Q: What does the starting design look like, and how does it sit on its target? These are the sequences.

Target: MSEFDKRQKGFEKKHVMDEEKKFKIESRRNKYIGEWVSDILDYNEDQKKNYIQEVIKADFKEAGEQDVFRKLKEDLKSKNIPDDEIRKKMDDLNEKAKTDFN

Starting binder: QLQLVESGGGLVQAGGSMRLSCAASGSVNLLSVGWHRQAPGKQRELVAAIMFFLYVYDDSVKGRFTISRDNTKNTVYLQMNSLKVEDTAVYYCARRSASKPGGDYWGQGTQVTVSS

A: The target is a DUF1476 domain-containing protein from Candidatus Pelagibacterales. The binder is a 116-residue nanobody, which the prediction cannot place reliably against it. All structures and outcomes here are computed, not measured. Residues are numbered sequentially along each chain, with no antibody scheme.

Q: The first step pairs L31K in the binder's CDR1 loop with S99G in CDR3. What happens?

A: Without a reliable pose, neither old residue has contacts to describe. The calculation rates the variant about level with the start, which remains the current lead. The placement is still uncertain, so little can be said about either position.

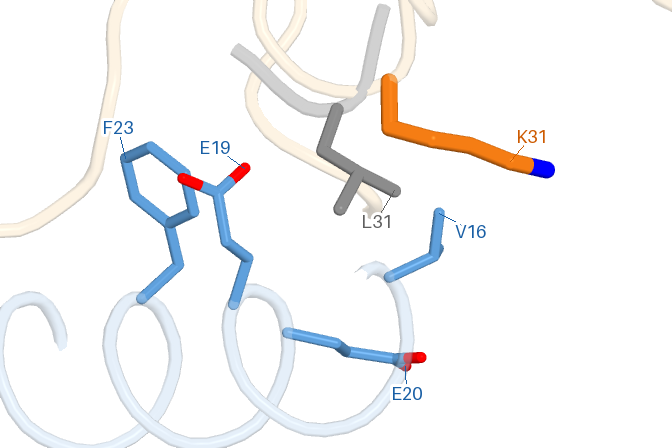
L31K near target V16, E19, E20 and F23, with the old side chain gray, the new one orange and target residues blue. Here and below, any dashes link polar atoms that lie close in one sampled model; the description keeps to bonds found in a majority of the models.

Q: What about Y55T and V56A in CDR2?

A: Again the old contacts are unknown. The pair brings a large predicted gain and becomes the current lead. The binder now has a defined position, with A56 against Q53, I56 and K57 on a target helix and T55 grazing Q53 and I56. Smaller side chains may let CDR2 approach that helix, though neither mutation can be credited alone.

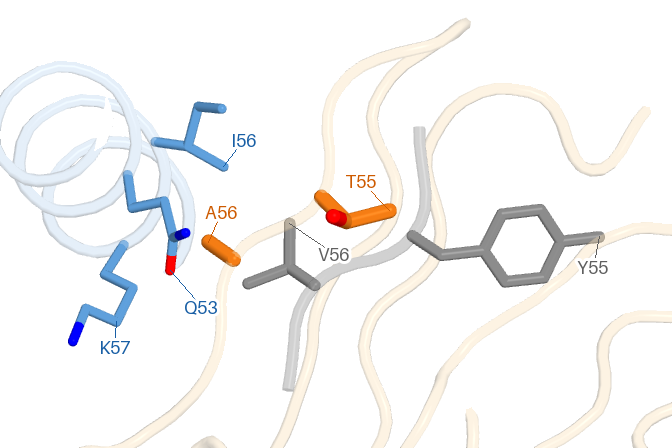
V56A and Y55T with target Q53, I56 and K57.

Q: How do A49L and L54M, also in CDR2, fare?

A: A49 rests on target F60, and L54 on target K31 and I56. The variant is predicted to bind worse. L49 reaches target I56 and K57 as well as F60, while M54 trades K31 for S27. Binder N29 also leaves target E20 and F23, so added bulk may be nudging the binder out of place.

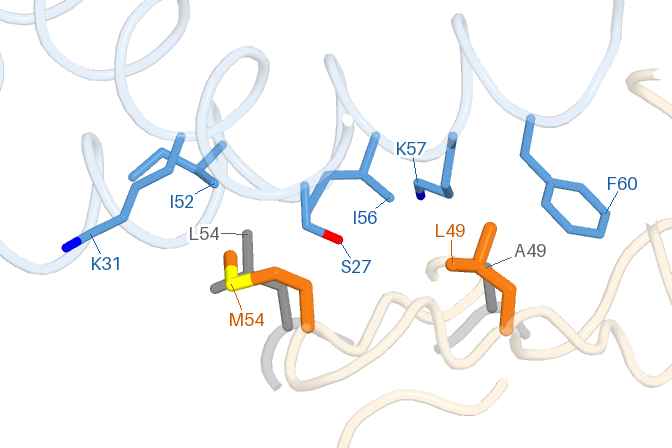
L54M and A49L among target S27, K31, I56, K57 and F60.

Q: And S32T in CDR1 with D58F in CDR2?

A: S32 lies against target F23, and D58 only brushes target K57. This step underperforms in silico. T32 adds contact with target F60, while F58 stays marginal. The branched threonine might crowd the target's rings, or the new phenylalanine might be left exposed.

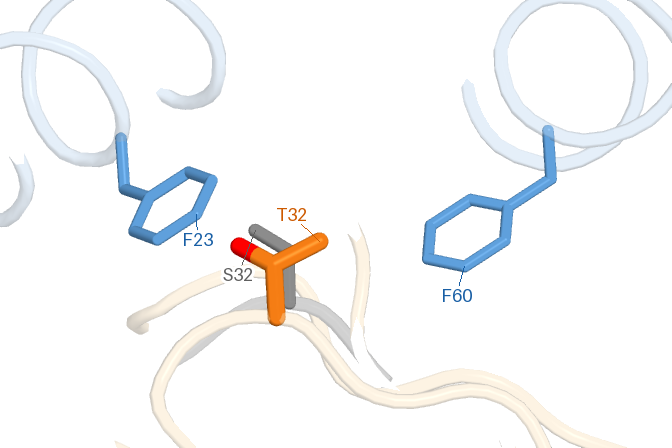
S32T beside target F23 and F60.

Q: What does M51L do alone?

A: M51, in CDR2, contacts target E26, S27, I56 and F60, and its backbone hydrogen-bonds to S27. Leucine is favored by the calculation and joins the current lead. It keeps all of these except I56, while binder F52 gains target E20 and F23, and binder F53 gains K24. The shorter, less flexible side chain may help seat its aromatic neighbors.

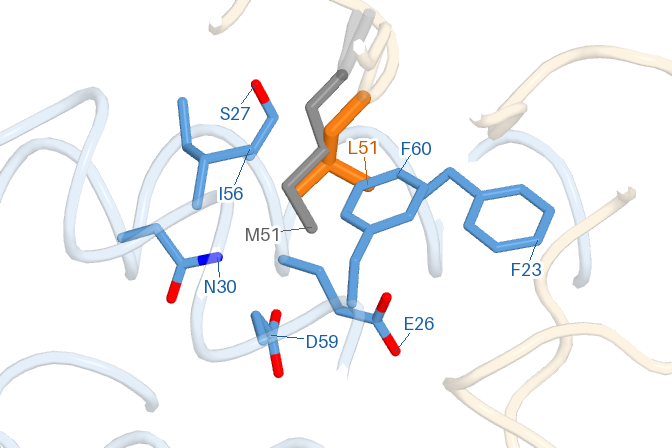
M51L with target E26, S27, I56 and F60.

Q: What follows from A49Y?

A: The alanine's methyl group meets target F60. Tyrosine gives a predicted loss. It touches target I56 and F60, but binder L51 loses F60, and binder R96 loses its hydrogen bond to the backbone of target D59. As with leucine here, a large side chain seems to disturb nearby contacts.

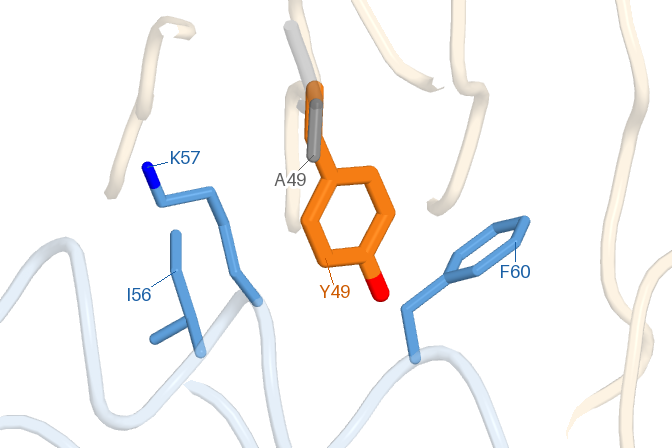
A49Y near target I56, K57 and F60.

Q: What if L51M restores the methionine, alongside G102S in CDR3?

A: L51 sits against target E26, S27 and F60, and G102 skims target F60, K61 and E62. Predicted binding is essentially unchanged, and the current lead stays. M51 exchanges target E26 for D59, and S102 remains peripheral. The contacts do not explain why methionine costs nothing here, so leucine's advantage may depend on context.

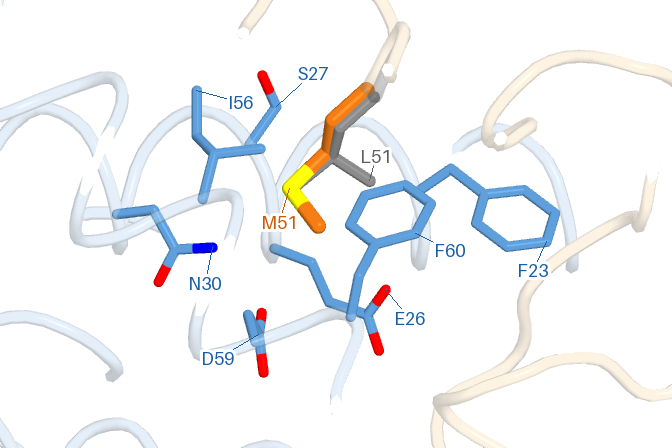
L51M with target E26, S27, D59 and F60.

Q: How about F52E and F53W in CDR2?

A: F52 covers target E20, F23 and K24. F53 meets target K24, S27 and F101, with a backbone hydrogen bond to S27. The pair is strongly disfavored by the calculation. E52 hardly reaches K24, while W53 hydrogen-bonds to S27 and extends to target K31, I52 and I56. The binder shifts, and its L51 loses the backbone bond to S27. Either an acid near target E20 or the larger ring could be responsible.

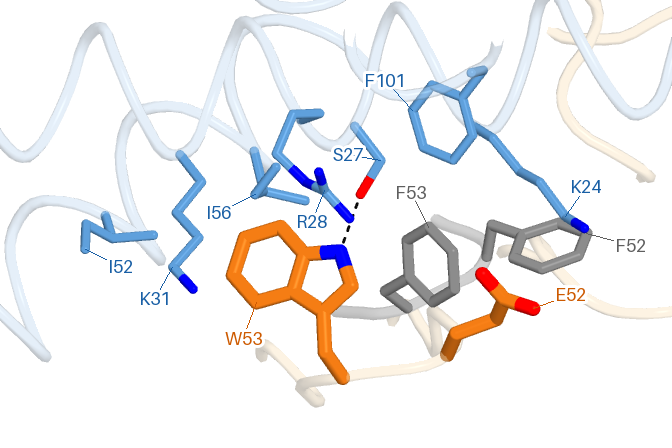
F53W and F52E among target K24, S27, K31, I52, I56 and F101.

Q: And F53N with A56G?

A: F53 has the contacts just described, and A56 leans on target Q53 and I56. The result is roughly a tie in silico, so neither mutation is kept. N53 hydrogen-bonds to target S27, and G56 makes only faint contact. The ring at 53 appears replaceable in this pairing, perhaps because the polar bond compensates.

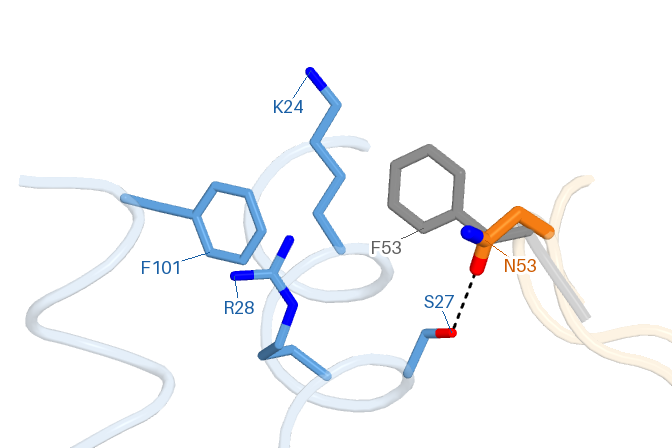
F53N beside target K24, S27, R28 and F101.

Q: What comes of S32V with G102R?

A: S32 touches target F23, while G102 is at the fringe of target F60, K61 and E62. The variant is inferior by the score. V32 adds target F60, R102 finds no lasting partner, and binder R96 loses its salt bridge to target E26. That lost pairing may matter, but either mutation could cause it.

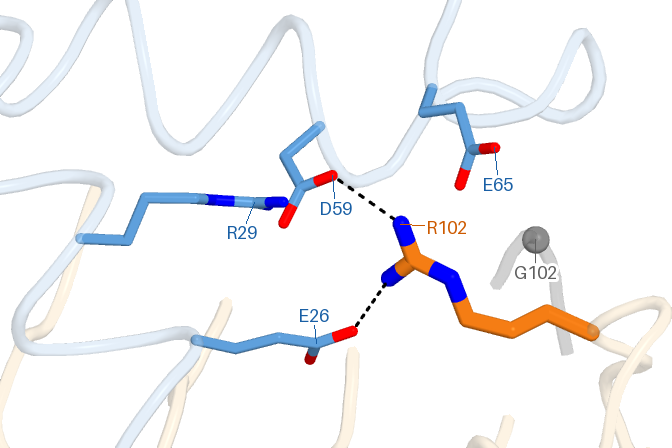
G102R near target E26, R29, D59 and E65, with the old binder overlaid on the new pose.

Q: What about G34W in CDR1 together with F52N?

A: G34 scarcely reaches target F60, and F52 spans target E20, F23 and K24. This design is predicted to bind worse. W34 settles against F60, but N52 only grazes target K24 and S27, and binder F53 loses its hold on both. The new ring apparently cannot make up for a loosened CDR2, and may itself get in the way.

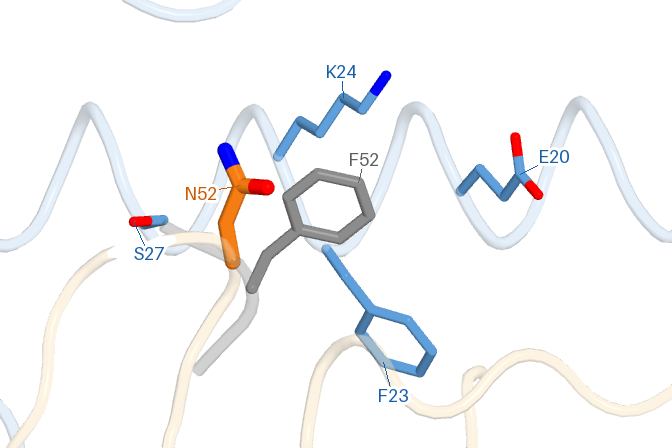
F52N with target E20, F23, K24 and S27.

Q: How do R96I and G102F in CDR3 compare?

A: R96 forms salt bridges with target E26 and D59, hydrogen-bonds to the D59 backbone and lies on F60, although it is close to the target's positive R29. G102 is peripheral. The predicted loss is large, and no reliable pose remains. Removing a charge matched to those acids is a plausible cause, but the bulk at 102 may contribute.

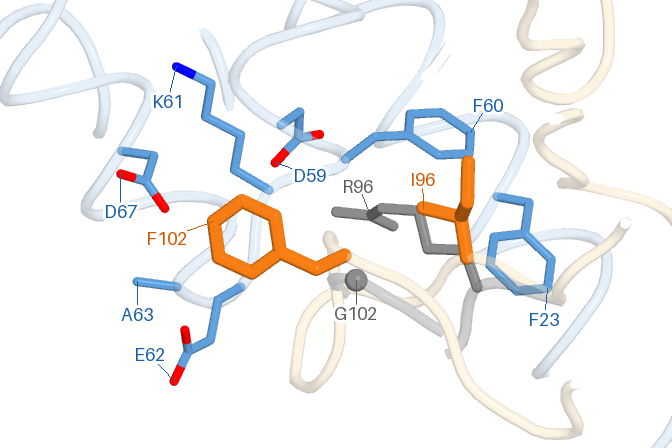
R96I and G102F overlaid on the earlier design's pose, near target F23, D59, F60, K61 and E62.

Q: What does V33L in CDR1 do?

A: V33 makes only glancing contact with target F60. Leucine underperforms by a wide margin in silico. It touches F60 just as lightly, while binder L31 loses target F23. The contacts hardly explain so large an effect, though the longer side chain might distort CDR1.

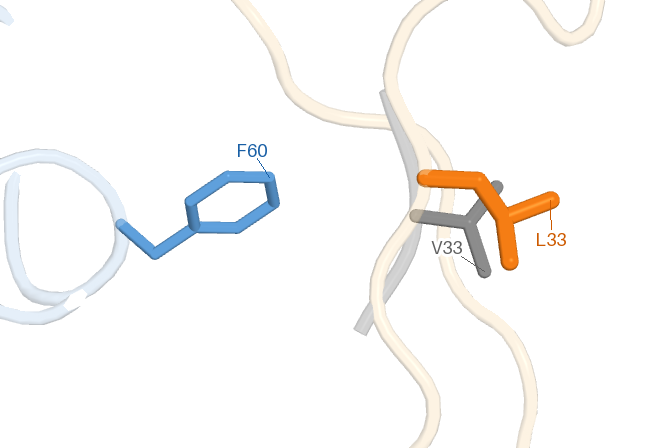
V33L beside target F60.

Q: And S32V by itself?

A: S32 rests on target F23. Valine is predicted to bind far worse. It contacts both F23 and F60, while binder L51 loses F60 and binder R96 loses its bond to the target D59 backbone. This isolates position 32 and suggests that a branched side chain there pushes other residues off their partners.

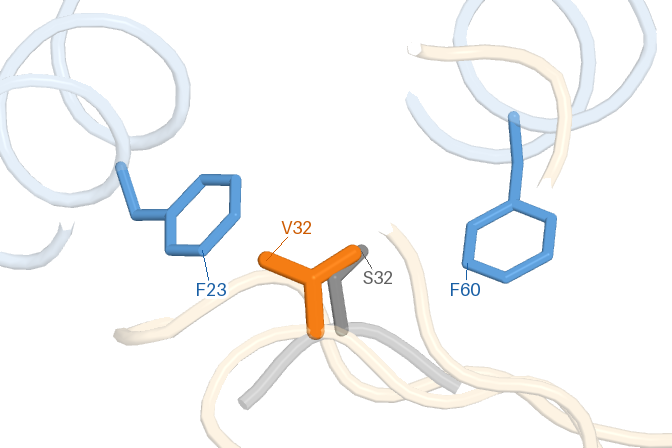
S32V with target F23 and F60.

Q: What about S32T paired with Y57F in CDR2?

A: S32 again starts on target F23, and Y57 makes backbone hydrogen bonds to target Q53 and K57. The pair is far inferior by the score. F57 preserves those bonds, while T32 adds F60, and binder L51 and R96 suffer the same losses as with valine. That resemblance points toward branching at 32, without clearing Y57F.

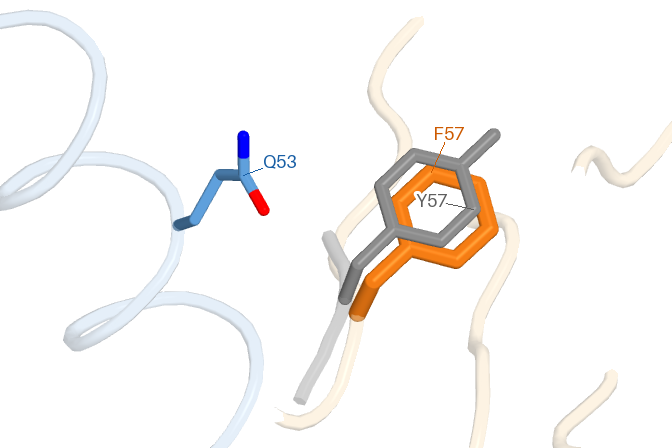
Y57F beside target Q53.

Q: What happens with F52Y in CDR2 and G103F in CDR3?

A: F52 lies across target E20, F23 and K24, while G103 has no consistent contact. The pair outperforms in silico and becomes the current lead. Y52 keeps the ring's contacts and adds a hydrogen bond to E20, F103 reaches target F60, and binder A98 gains target E19 and F23. Both mutations plausibly extend the interface without crowding it, but their shares cannot be separated.

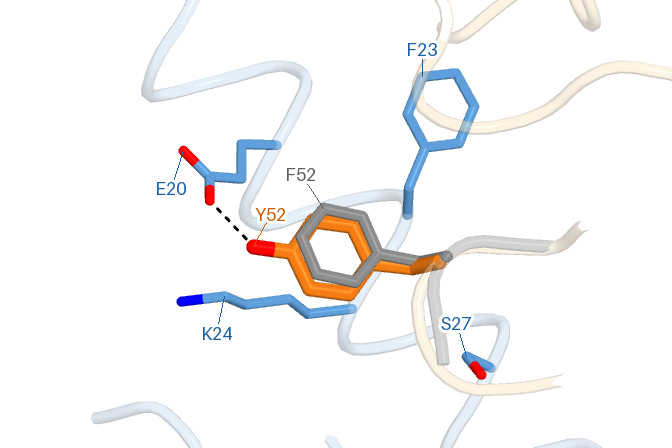
F52Y among target E20, F23, K24 and S27.

Q: How do L54H and G102N fare?

A: L54 contacts target I56, and G102 brushes target K61 and E62. The calculation disfavors the change. H54 keeps I56, adds target K31 and hydrogen-bonds to S27, while N102 just reaches E62. The contacts offer no clear reason, though polar histidine may suit I56 less than leucine does.

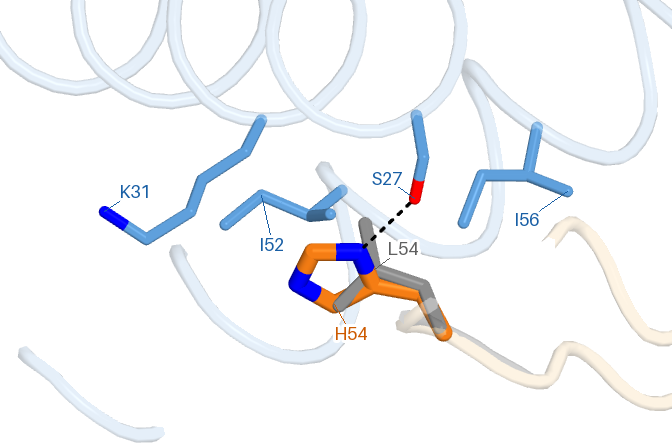
L54H near target S27, K31, I52 and I56.

Q: And T55S?

A: T55 lightly touches target Q53 and I56. There is no appreciable predicted change, so threonine stays. Serine makes the same faint contacts, suggesting that the methyl group matters little.

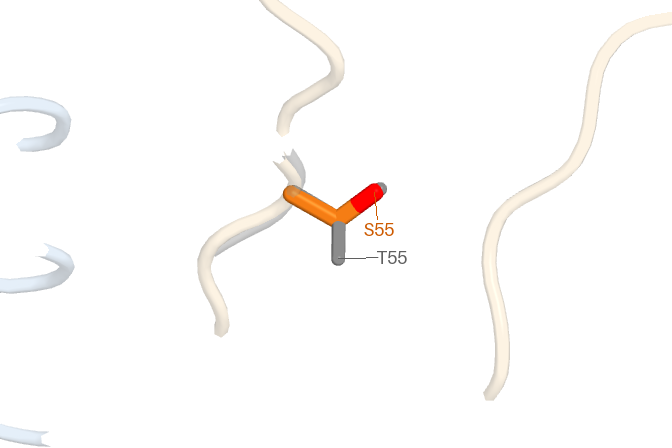
T55S, with no target residue close enough to be drawn.

Q: What about F53Q with R96F?

A: F53 meets target K24, S27 and F101, and R96 forms salt bridges with target E26 and D59 beside F60. The step is a predicted loss. Q53 only skims S27, and binder Y52 loses its hydrogen bond to target E20. F96 still lies against E26, D59 and F60 but cannot pair with the acids. Either mutation, or both, could account for the result.

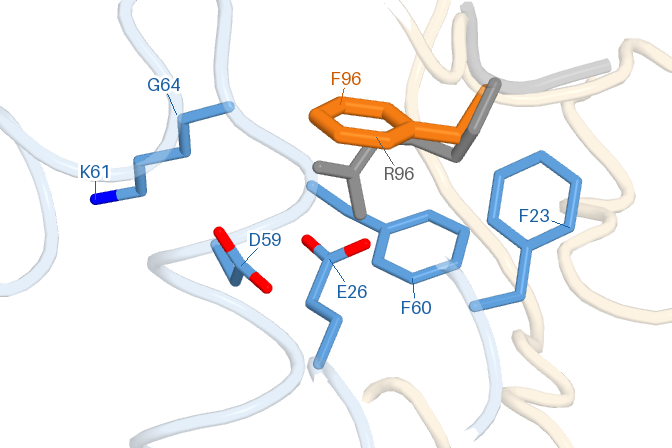
R96F with target F23, E26, D59 and F60.

Q: Which design ranks highest overall?

A: The one carrying M51L, F52Y, Y55T, V56A and G103F. It is predicted to bind far better than the start, and its interface is modelled with confidence.

Final binder: QLQLVESGGGLVQAGGSMRLSCAASGSVNLLSVGWHRQAPGKQRELVAAILYFLTAYDDSVKGRFTISRDNTKNTVYLQMNSLKVEDTAVYYCARRSASKPGFDYWGQGTQVTVSS

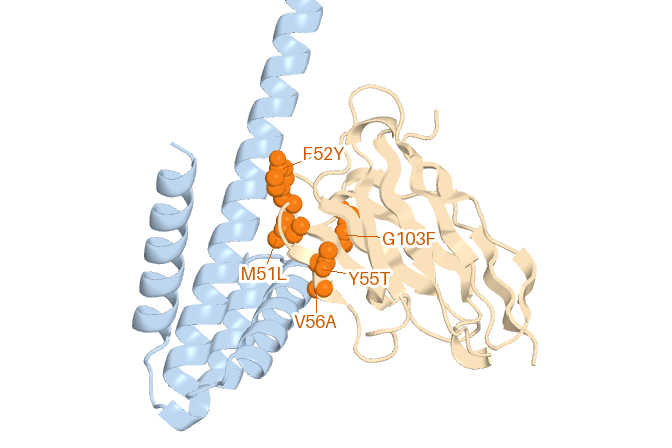
The whole final complex, with the target pale blue, the binder pale orange and side chains that differ from the start as orange spheres.

Q: What does this target want from a binder?

A: The predictions favor covering target F23 and F60 while pairing with the acids nearby. Binder L31, S32, Y52 and A98 surround F23, and binder L46, A49, L51 and F103 surround F60. Arginines supply the charge pairing: binder R95 with target E19, and binder R96 with target E26 and D59.

In CDR2, they favor leucine at 51 and 54, an aromatic ring at 52, and small residues at 55 and 56. Backbone hydrogen bonds tie binder 51 and 53 to target S27, and binder 57 to target Q53 and K57. Serine is tolerated at 55, as is asparagine at 53 when paired with A56G.

They argue against branching at binder 32, leucine at 33 and bulk at 49. Removing the ring at 52 or the arginine at 96 also looks costly, though that evidence comes only from paired mutations. Extra contact with target F60 is no guarantee of a predicted gain, especially when it comes at the expense of contacts already in place.